A binder for this site on cytochrome c from Nitratiruptor faces a mixed chemical problem. The surface is mostly helical, with oily methionines and leucines lying among charged and polar side chains. Covering the oily groups is generally favorable, but covering the polar ones costs them their water.

Target sequence: MQIEMQKFAAGMELMQKGILYNCKECLDDGADRILKNIKVLEKVDVKHFLPESQKYAYKFAQKTAKLIEMYAKDAKEAFAKGNMEDVMNDHAQLLRQCNSCHMRIRGW

Starting binder, a minibinder of three helices: SLFDKLSKADQKKLEKALDEQSKKGEKSGKAPAKAMIKINSLEIKLFKKADKKDKLVKAFIKTLEADKKTWKSLLDDYNKS

Computed backbone of the complex, before any changes:
Amino acid sequence: MQIEMQKFAAGMELMQKGILYNCKECLDDGADRILKNIKVLEKVDVKHFLPESQKYAYKFAQKTAKLIEMYAKDAKEAFAKGNMEDVMNDHAQLLRQCNSCHMRIRGW
Amino acid sequence: SLFDKLSKADQKKLEKALDEQSKKGEKSGKAPAKAMIKINSLEIKLFKKADKKDKLVKAFIKTLEADKKTWKSLLDDYNKS
Repeated sequence: MQIEMQKFAAGMELMQKGILYNCKECLDDGADRILKNIKVLEKVDVKHFLPESQKYAYKFAQKTAKLIEMYAKDAKEAFAKGNMEDVMNDHAQLLRQCNSCHMRIRGW
Repeated sequence: SLFDKLSKADQKKLEKALDEQSKKGEKSGKAPAKAMIKINSLEIKLFKKADKKDKLVKAFIKTLEADKKTWKSLLDDYNKS
């Protein structure tokens, strides 16, 4: 949990630097770090370790991971097209999804 | 770039803060959220002094404020554990 948050925050910081400096390499690196970390979560089959009462949290986490993946990929596309307002929105949505997932999964 | 819209003095202030954050922000725990709150607060302050009518500056301030609020929520939730 703590290691994932640090890597997520590092990715978010790099994306913000990309927006600030108009640096495609910074934006892409930050987004790719987030994509790499979320793919690890998608590969882990946690249903074997979760009690029945927590299966909805696993399904929510899987849905949230797909949204994070979508927003990170969309931010890279938006930057490539020069649509910085879409990049900013995607960056904010990434954080919002992380917060939502953290609040719901942290209980176990 | 948005950075270029800041005065030279404010550019130096932001660069110093980003450099200091990079050296400190690698510690574990709630430090990442505190770090982002501090940086976003500084950027909001500085960009409010820049051309507020600029479309990208306005959008950036709005996003920085939203993200600061979300990082605060994460920090508050972390402090309960």

All structures and effects here are computed, not measured, with each effect coming from a comparison of predicted interfaces. Changes always refer to the binder, and each mutant is built on and compared with the best design so far, initially the starting binder.

## Position 40

Problem: The binder's Asn40, in helix 2, hydrogen-bonds to target Gln16. What does N40D do?

Solution: Predicted binding is much weaker. The binder adopts a different pose, with Asp40 forming a salt bridge to target Arg104. Aspartate lacks the amide's hydrogen-bond donor, which may have helped hold the original arrangement.

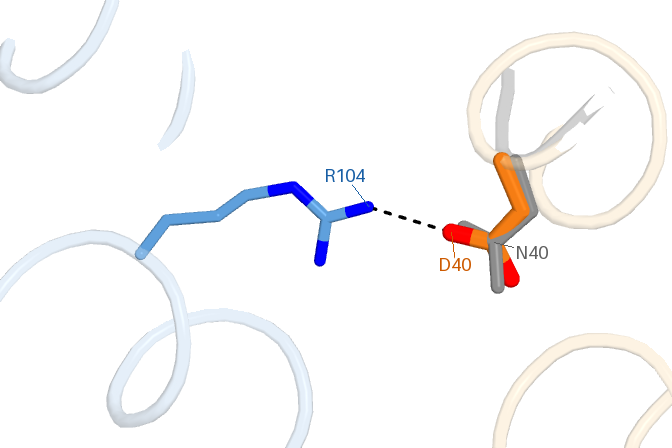
N40D (old side chain gray, new orange) with target Arg104 (blue), the earlier binder overlaid on the new pose. Dashes in these pictures mark polar contacts in a single prediction; only those that persist from model to model count as bonds in the text.

## Positions 2, 26 and 43

Problem: Binder Leu2, in the opening loop, touches target Ile19 and Leu20 and makes a backbone hydrogen bond with Leu20. Glu26 in helix 1 has no lasting contact, and Glu43 in helix 2 grazes target Gln16 and Leu20. How do L2I, E26Q and E43D fare together?

Solution: They are predicted to impair binding, and the pose shifts. Ile2 loses its hold, Gln26 meets target Leu67, and Asp43 bonds to target Tyr56 and Arg104. No single change can be blamed.

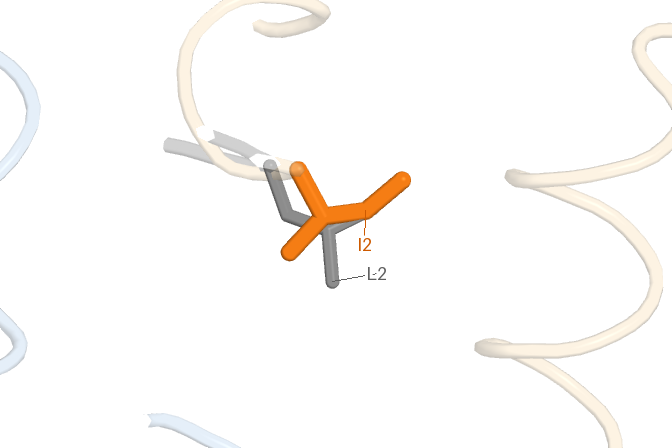
L2I with the earlier binder overlaid on the new pose and no target residue near enough to draw.

## Position 57

Problem: The binder's Val57, in helix 3, makes no regular contact with the target. Does V57I matter?

Solution: Predicted binding stays about the same. Ile57 is also out of reach, which probably explains the indifference, although binder Lys55 stops resting against target Glu85. Val57 stays.

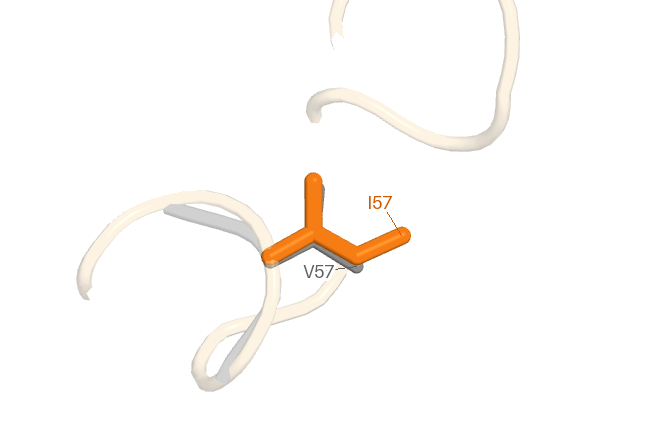
V57I, with no target residue close enough to show.

## Position 15

Problem: Binder Glu15, in helix 1, just brushes target Tyr21. What follows from shortening it with E15D?

Solution: The modelled interface is essentially unchanged. Asp15 hydrogen-bonds to Tyr21, but such a bond may merely replace one with water. The change is not kept.

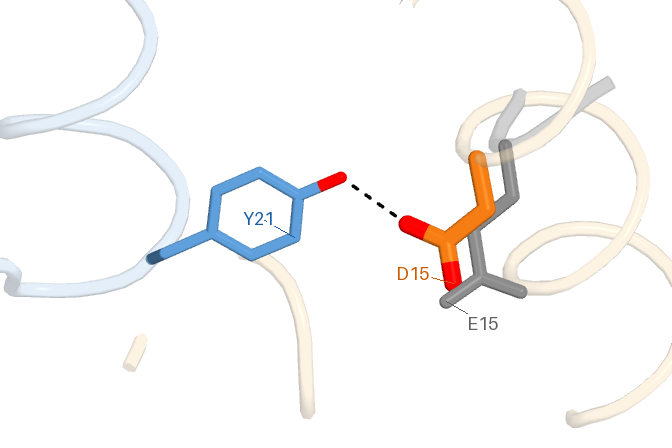
E15D beside target Tyr21.

## Position 67

Problem: In helix 3, binder Asp67 hydrogen-bonds to target His91 and lies against Ala92 and Leu95. What is the effect of D67T?

Solution: This mutant is predicted to bind more tightly and becomes the best design so far. Thr67 gives up the hydrogen bond but keeps both nonpolar neighbors. Binder Glu43 gains a hydrogen bond to target Gln16, and binder Leu74 reaches target Leu95. A neutral side chain with a methyl group probably suits this oily patch better than a carboxylate.

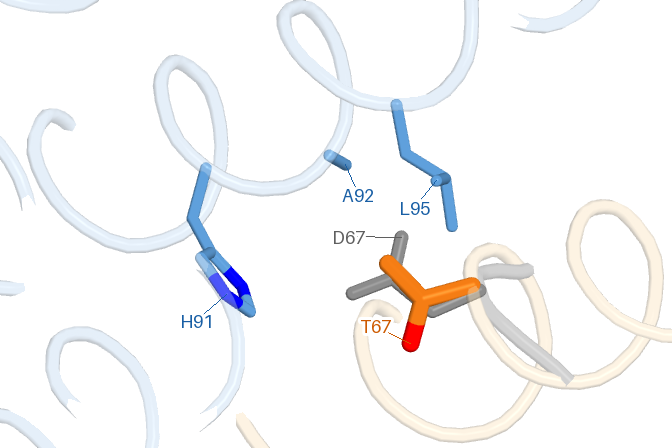
D67T with target His91, Ala92 and Leu95.

## Positions 59, 71 and 80

Problem: Along binder helix 3, Ala59 touches target Glu85, Trp71 covers target Met5, Ala9, Met12 and Leu95, and Lys80 grazes target Arg106. What happens with A59D, W71M and K80Q?

Solution: The modelled interface deteriorates sharply. Asp59 puts a negative charge beside Glu85, and Met71 retains only Ala9, while Gln80 hydrogen-bonds to Arg106. Repulsion and lost nonpolar cover are both plausible causes, but this mutant cannot separate them.

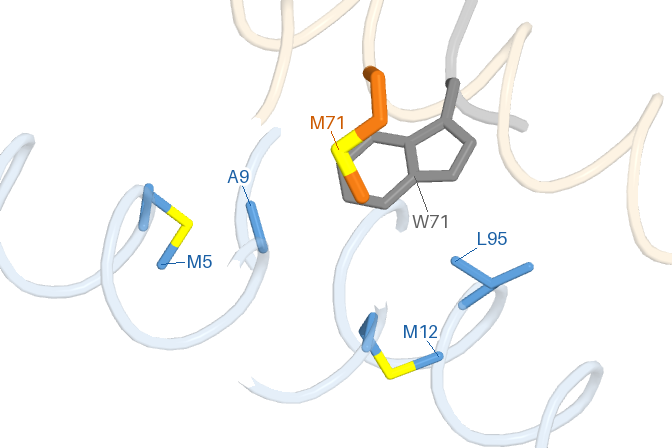
W71M with target Met5, Ala9, Met12 and Leu95.

## Position 36

Problem: Binder Met36, in helix 2, rests against target Glu13. How does M36K perform?

Solution: It is expected to hurt binding badly. Lys36 keeps the contact and adds a salt bridge to Glu13, so the contacts do not explain the loss. Possibly the ion pair fails to repay the cost of partly burying a charge.

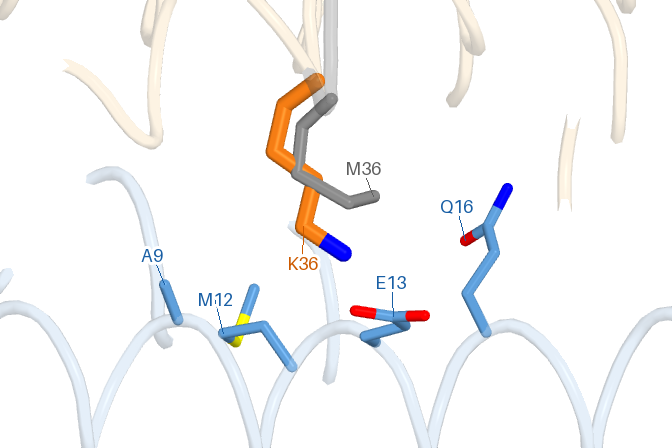
M36K with target Ala9, Met12, Glu13 and Gln16.

## Position 78

Problem: Near the end of helix 3, binder Tyr78 lightly touches target His102. What does removing its hydroxyl with Y78F do?

Solution: Predicted binding hardly moves. Phe78 settles against target Met5, and the hydroxyl appears dispensable. The best design so far keeps Tyr78.

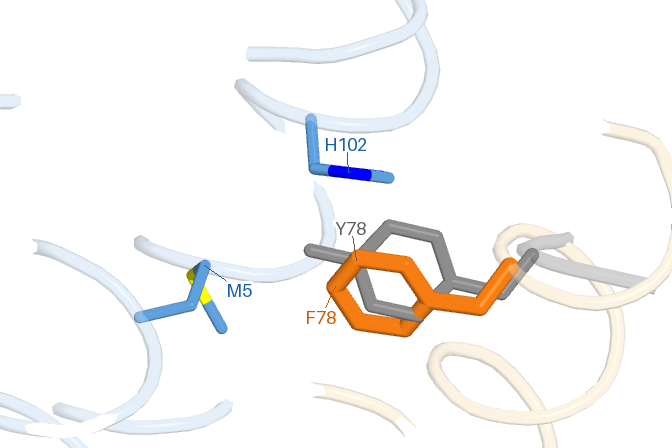
Y78F with target Met5 and His102.

## Position 77

Problem: Binder Asp77, in helix 3, hydrogen-bonds to target His102 and forms a salt bridge with Arg106. How does the longer acid of D77E compare?

Solution: It makes no appreciable difference to predicted binding and is set aside. Glu77 trades those interactions for contact with target Met103, suggesting that they contribute little or are easily offset.

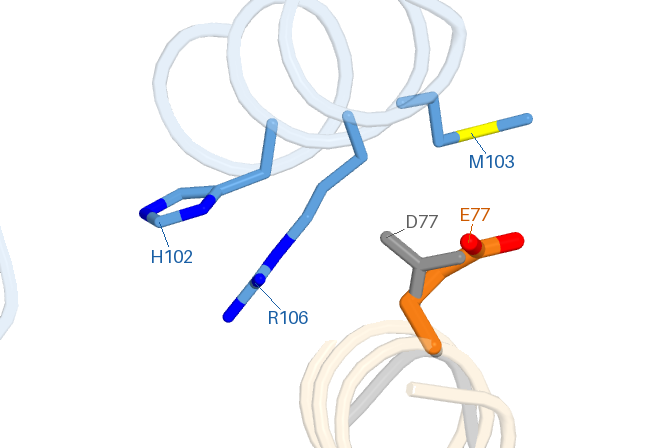
D77E with target His102, Met103 and Arg106.

## Positions 3, 21 and 64

Problem: Binder Phe3, in the opening loop, lies against target Leu20 and Tyr21, with a backbone hydrogen bond to Leu20. The binder's Gln21 (helix 1) grazes target Glu13, and its Leu64 (helix 3) grazes target Gln16. What do F3S, Q21K and L64N bring?

Solution: The mutant is predicted to bind more weakly. Ser3 keeps the backbone bond and Tyr21 but no longer covers Leu20. Lys21 pairs with Glu13, and Asn64 hydrogen-bonds to Gln16, which loses its bond to binder Asn40. The polar gains may not repay the lost nonpolar packing, though individual effects are unknown.

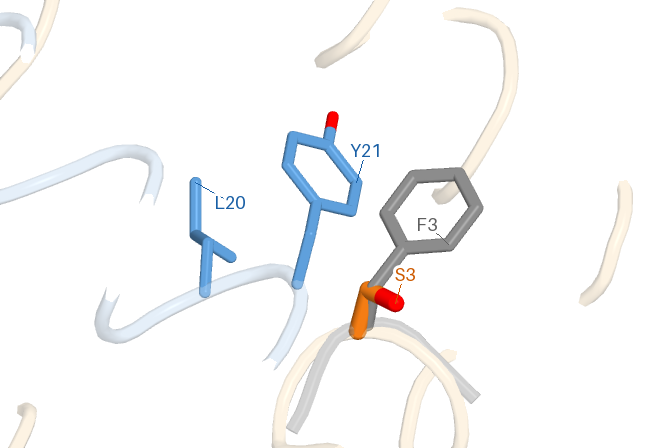
F3S with target Leu20 and Tyr21.

## Positions 27, 71 and 80

Problem: Binder Lys27, in a loop, makes a backbone hydrogen bond to target Gln6. Trp71 spans target Met5, Ala9, Met12 and Leu95, and Lys80 skims target Arg106. What comes of K27R, W71I and K80Q?

Solution: Predicted binding is far weaker. Arg27 only brushes Gln6, Gln80 still skims Arg106, and Ile71 holds Leu95 alone. Losing the broad indole ring is a likely contributor, but it is not tested by itself.

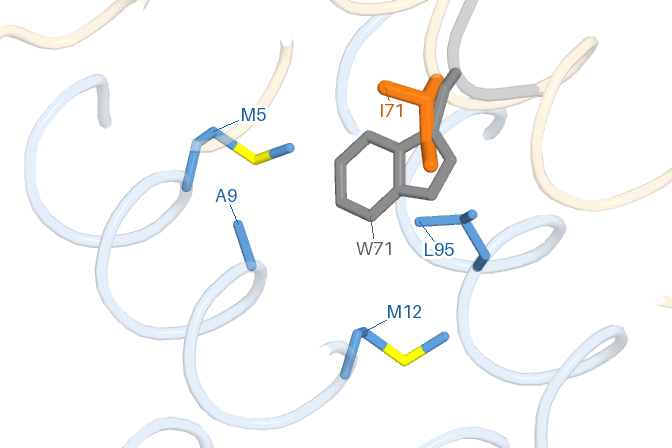
W71I with target Met5, Ala9, Met12 and Leu95.

## Position 74

Problem: In helix 3, binder Leu74 contacts target Met5, Leu95, Asn99 and His102. What is the result of L74S?

Solution: The modelled interface is about as good as before. Ser74 makes only glancing contact with Met5 and Asn99, so leucine's packing may be worth less than it looks. Leu74 is retained.

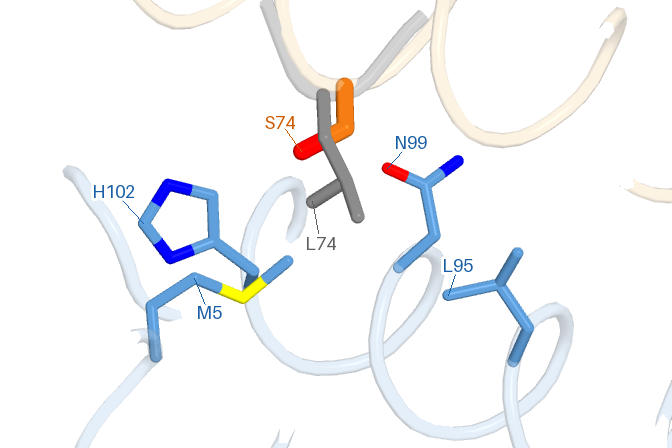
L74S with target Met5, Leu95, Asn99 and His102.

## Positions 18, 60 and 63

Problem: Binder Leu18, in helix 1, touches target Tyr21. In helix 3, Phe60 meets target Ile19, Leu20 and Met88, while Thr63 meets only Met88. How do L18R, F60M and T63F fare?

Solution: Together they are predicted to improve binding, and all three join Thr67 in the best design so far. Arg18 lies against Leu20, Met60 keeps the old ring's partners, and Phe63 spreads across target Gln16, Ile19, Met88 and His91. The new ring may fill spare room, with flexible methionine adapting beside it, but the credit belongs to the set.

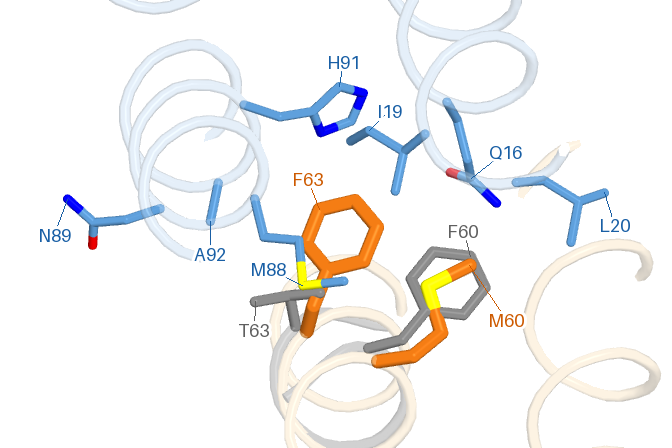
F60M and T63F with target Gln16, Ile19, Leu20, Met88, Asn89, His91 and Ala92.

## Position 78 again

Problem: Binder Tyr78 now brushes target Met5 and His102. What does Y78D do?

Solution: It is predicted to impair binding severely. Asp78 grazes target Gln2 and His102, and binder Glu26 loses a backbone hydrogen bond to target Gln6. Such light contacts explain little. Since phenylalanine was tolerated earlier, a large nonpolar ring may shelter this edge or steady the helix.

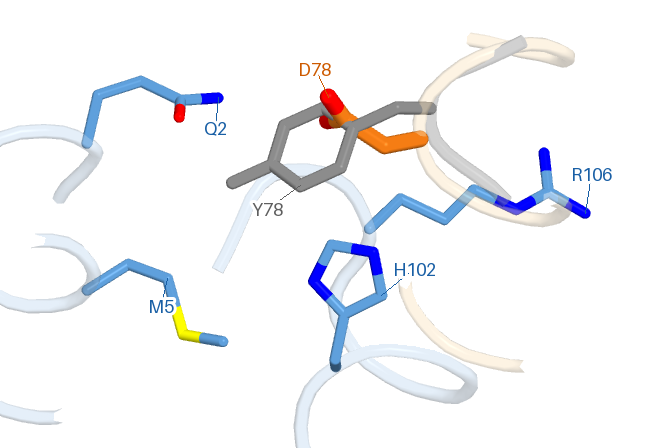
Y78D with target Gln2, Met5, His102 and Arg106.

## Positions 71, 73 and 74

Problem: Binder Trp71 covers target Ala9, Met12 and Leu95, Ser73 hydrogen-bonds to target Asn99, and Leu74 touches target Met5, Asn99 and His102. How does helix 3 take W71F, S73T and L74Y?

Solution: The modelled interface deteriorates greatly. Phe71 keeps only Leu95, Thr73 loses the hydrogen bond, and Tyr74 contacts Met5 and His102. As in the other mutants lacking Trp71, the replacement fails to bridge Ala9 and Leu95, though accompanying changes again cloud the cause.

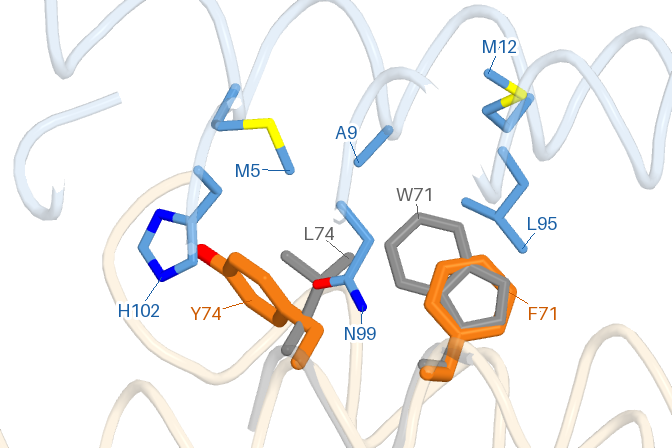
L74Y and W71F with target Met5, Ala9, Met12, Leu95, Asn99 and His102.

## Position 74 again

Problem: Binder Leu74 sits against target Met5, Asn99 and His102. What about an amide of similar size, L74N?

Solution: This change is expected to hurt binding. Asn74 only skims Met5 and Asn99, and binder Asp77 lets go of His102, although binder Ser81 bonds to target Arg106. Serine was tolerated in an earlier design, so lost packing alone is a poor explanation. Asparagine's low helix propensity may contribute.

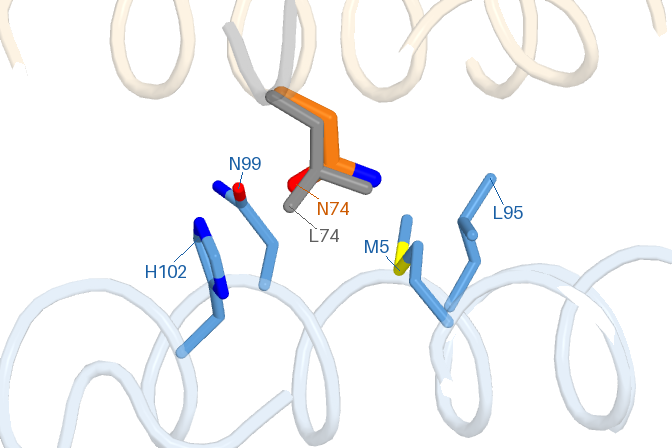
L74N with target Met5, Leu95, Asn99 and His102.

## Positions 1, 26 and 78

Problem: The binder's Ser1 touches target Tyr21, its Glu26 makes a backbone hydrogen bond to target Gln6, and its Tyr78 brushes target Met5 and His102. What follows from S1T, E26Y and Y78V?

Solution: The mutant is predicted to bind much more weakly. Thr1 adds target Asn22, but Tyr26 has no lasting contact and Val78 only grazes His102. Binder Leu2 also loses its backbone bond with target Leu20. Losing the ring at position 78 could matter, as could either other change.

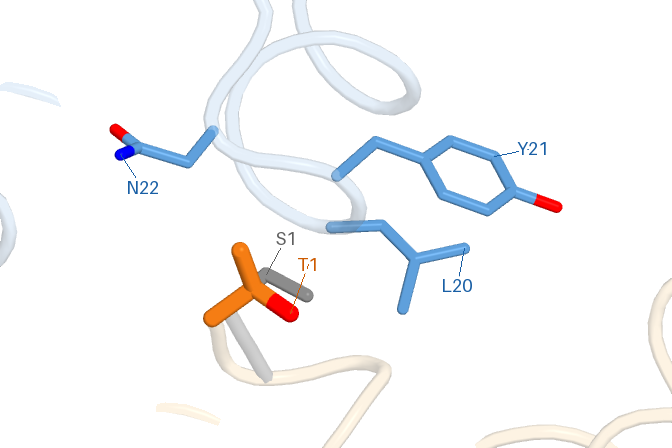
S1T with target Leu20, Tyr21 and Asn22.

## Another residue at 78

Problem: Y78H puts a smaller, more polar ring where binder Tyr78 grazes target Met5 and His102. How does it compare?

Solution: Predicted binding is weaker, though the loss is smaller than with aspartate. His78 lightly touches target Gln2 and His102, and the backbone bond to target Gln6 passes from binder Glu26 to Gly29. This fits a preference for a larger, less polar ring, without establishing why.

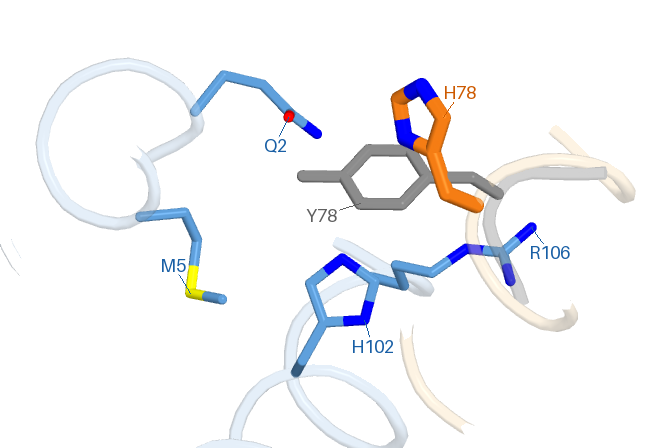
Y78H with target Gln2, Met5, His102 and Arg106.

## Another residue at 74

Problem: What happens when L74M places a flexible side chain where binder Leu74 meets target Met5, Asn99 and His102?

Solution: Predicted binding is practically unchanged, so the change is not adopted. Met74 keeps Met5 and Asn99 and exchanges His102 for target Leu95 and Trp108, apparently an even trade.

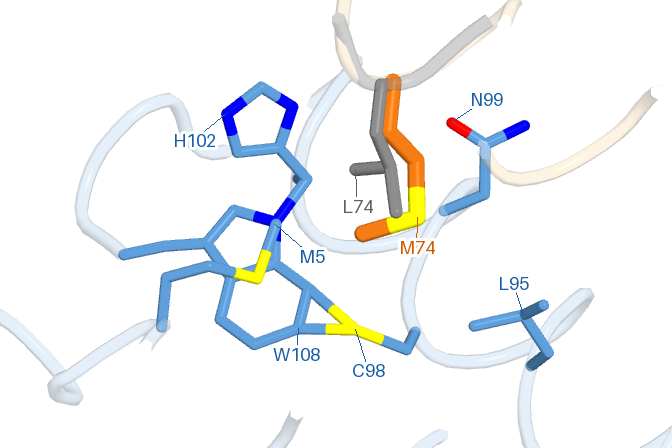
L74M with target Met5, Leu95, Cys98, Asn99, His102 and Trp108.

## What the predictions favor

The best design overall carries D67T together with L18R, F60M and T63F. Its interface is modelled with confidence, and it is predicted to bind more tightly than the starting binder.

Final sequence: SLFDKLSKADQKKLEKARDEQSKKGEKSGKAPAKAMIKINSLEIKLFKKADKKDKLVKAMIKFLEATKKTWKSLLDDYNKS

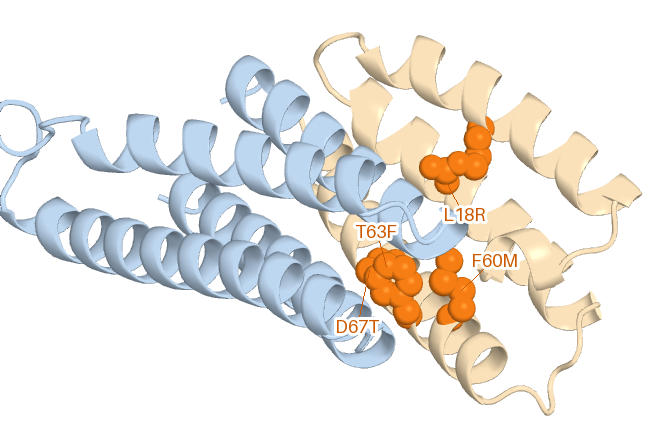
The whole final complex, with the target pale blue, the binder pale orange and side chains that differ from the start as orange spheres.

The predictions favor nonpolar cover from binder helix 3. Met60 and Phe63 work as part of a set over target Ile19 and Met88, while neutral Thr67 is preferred to aspartate beside target Ala92 and Leu95. Trp71 bridges target Ala9, Met12 and Leu95 and seems worth keeping, although it was never replaced alone. The binder's opening loop adds backbone hydrogen bonds to target Leu20, with Phe3 covering Leu20 and Tyr21.

In binder helix 2, the models prefer methionine at position 36 against target Glu13 and a neutral amide at position 40 facing target Gln16. Toward the end of helix 3, position 78 does best with tyrosine or phenylalanine, position 77 accepts either acid, and position 74 tolerates leucine, methionine or serine.

The predictions argue against lysine at binder position 36, aspartate at 40, 67 or 78, histidine at 78 and asparagine at 74, and more tentatively against an acid facing target Glu85. A new salt bridge or hydrogen bond is not, by itself, a reason to expect tighter binding at this site.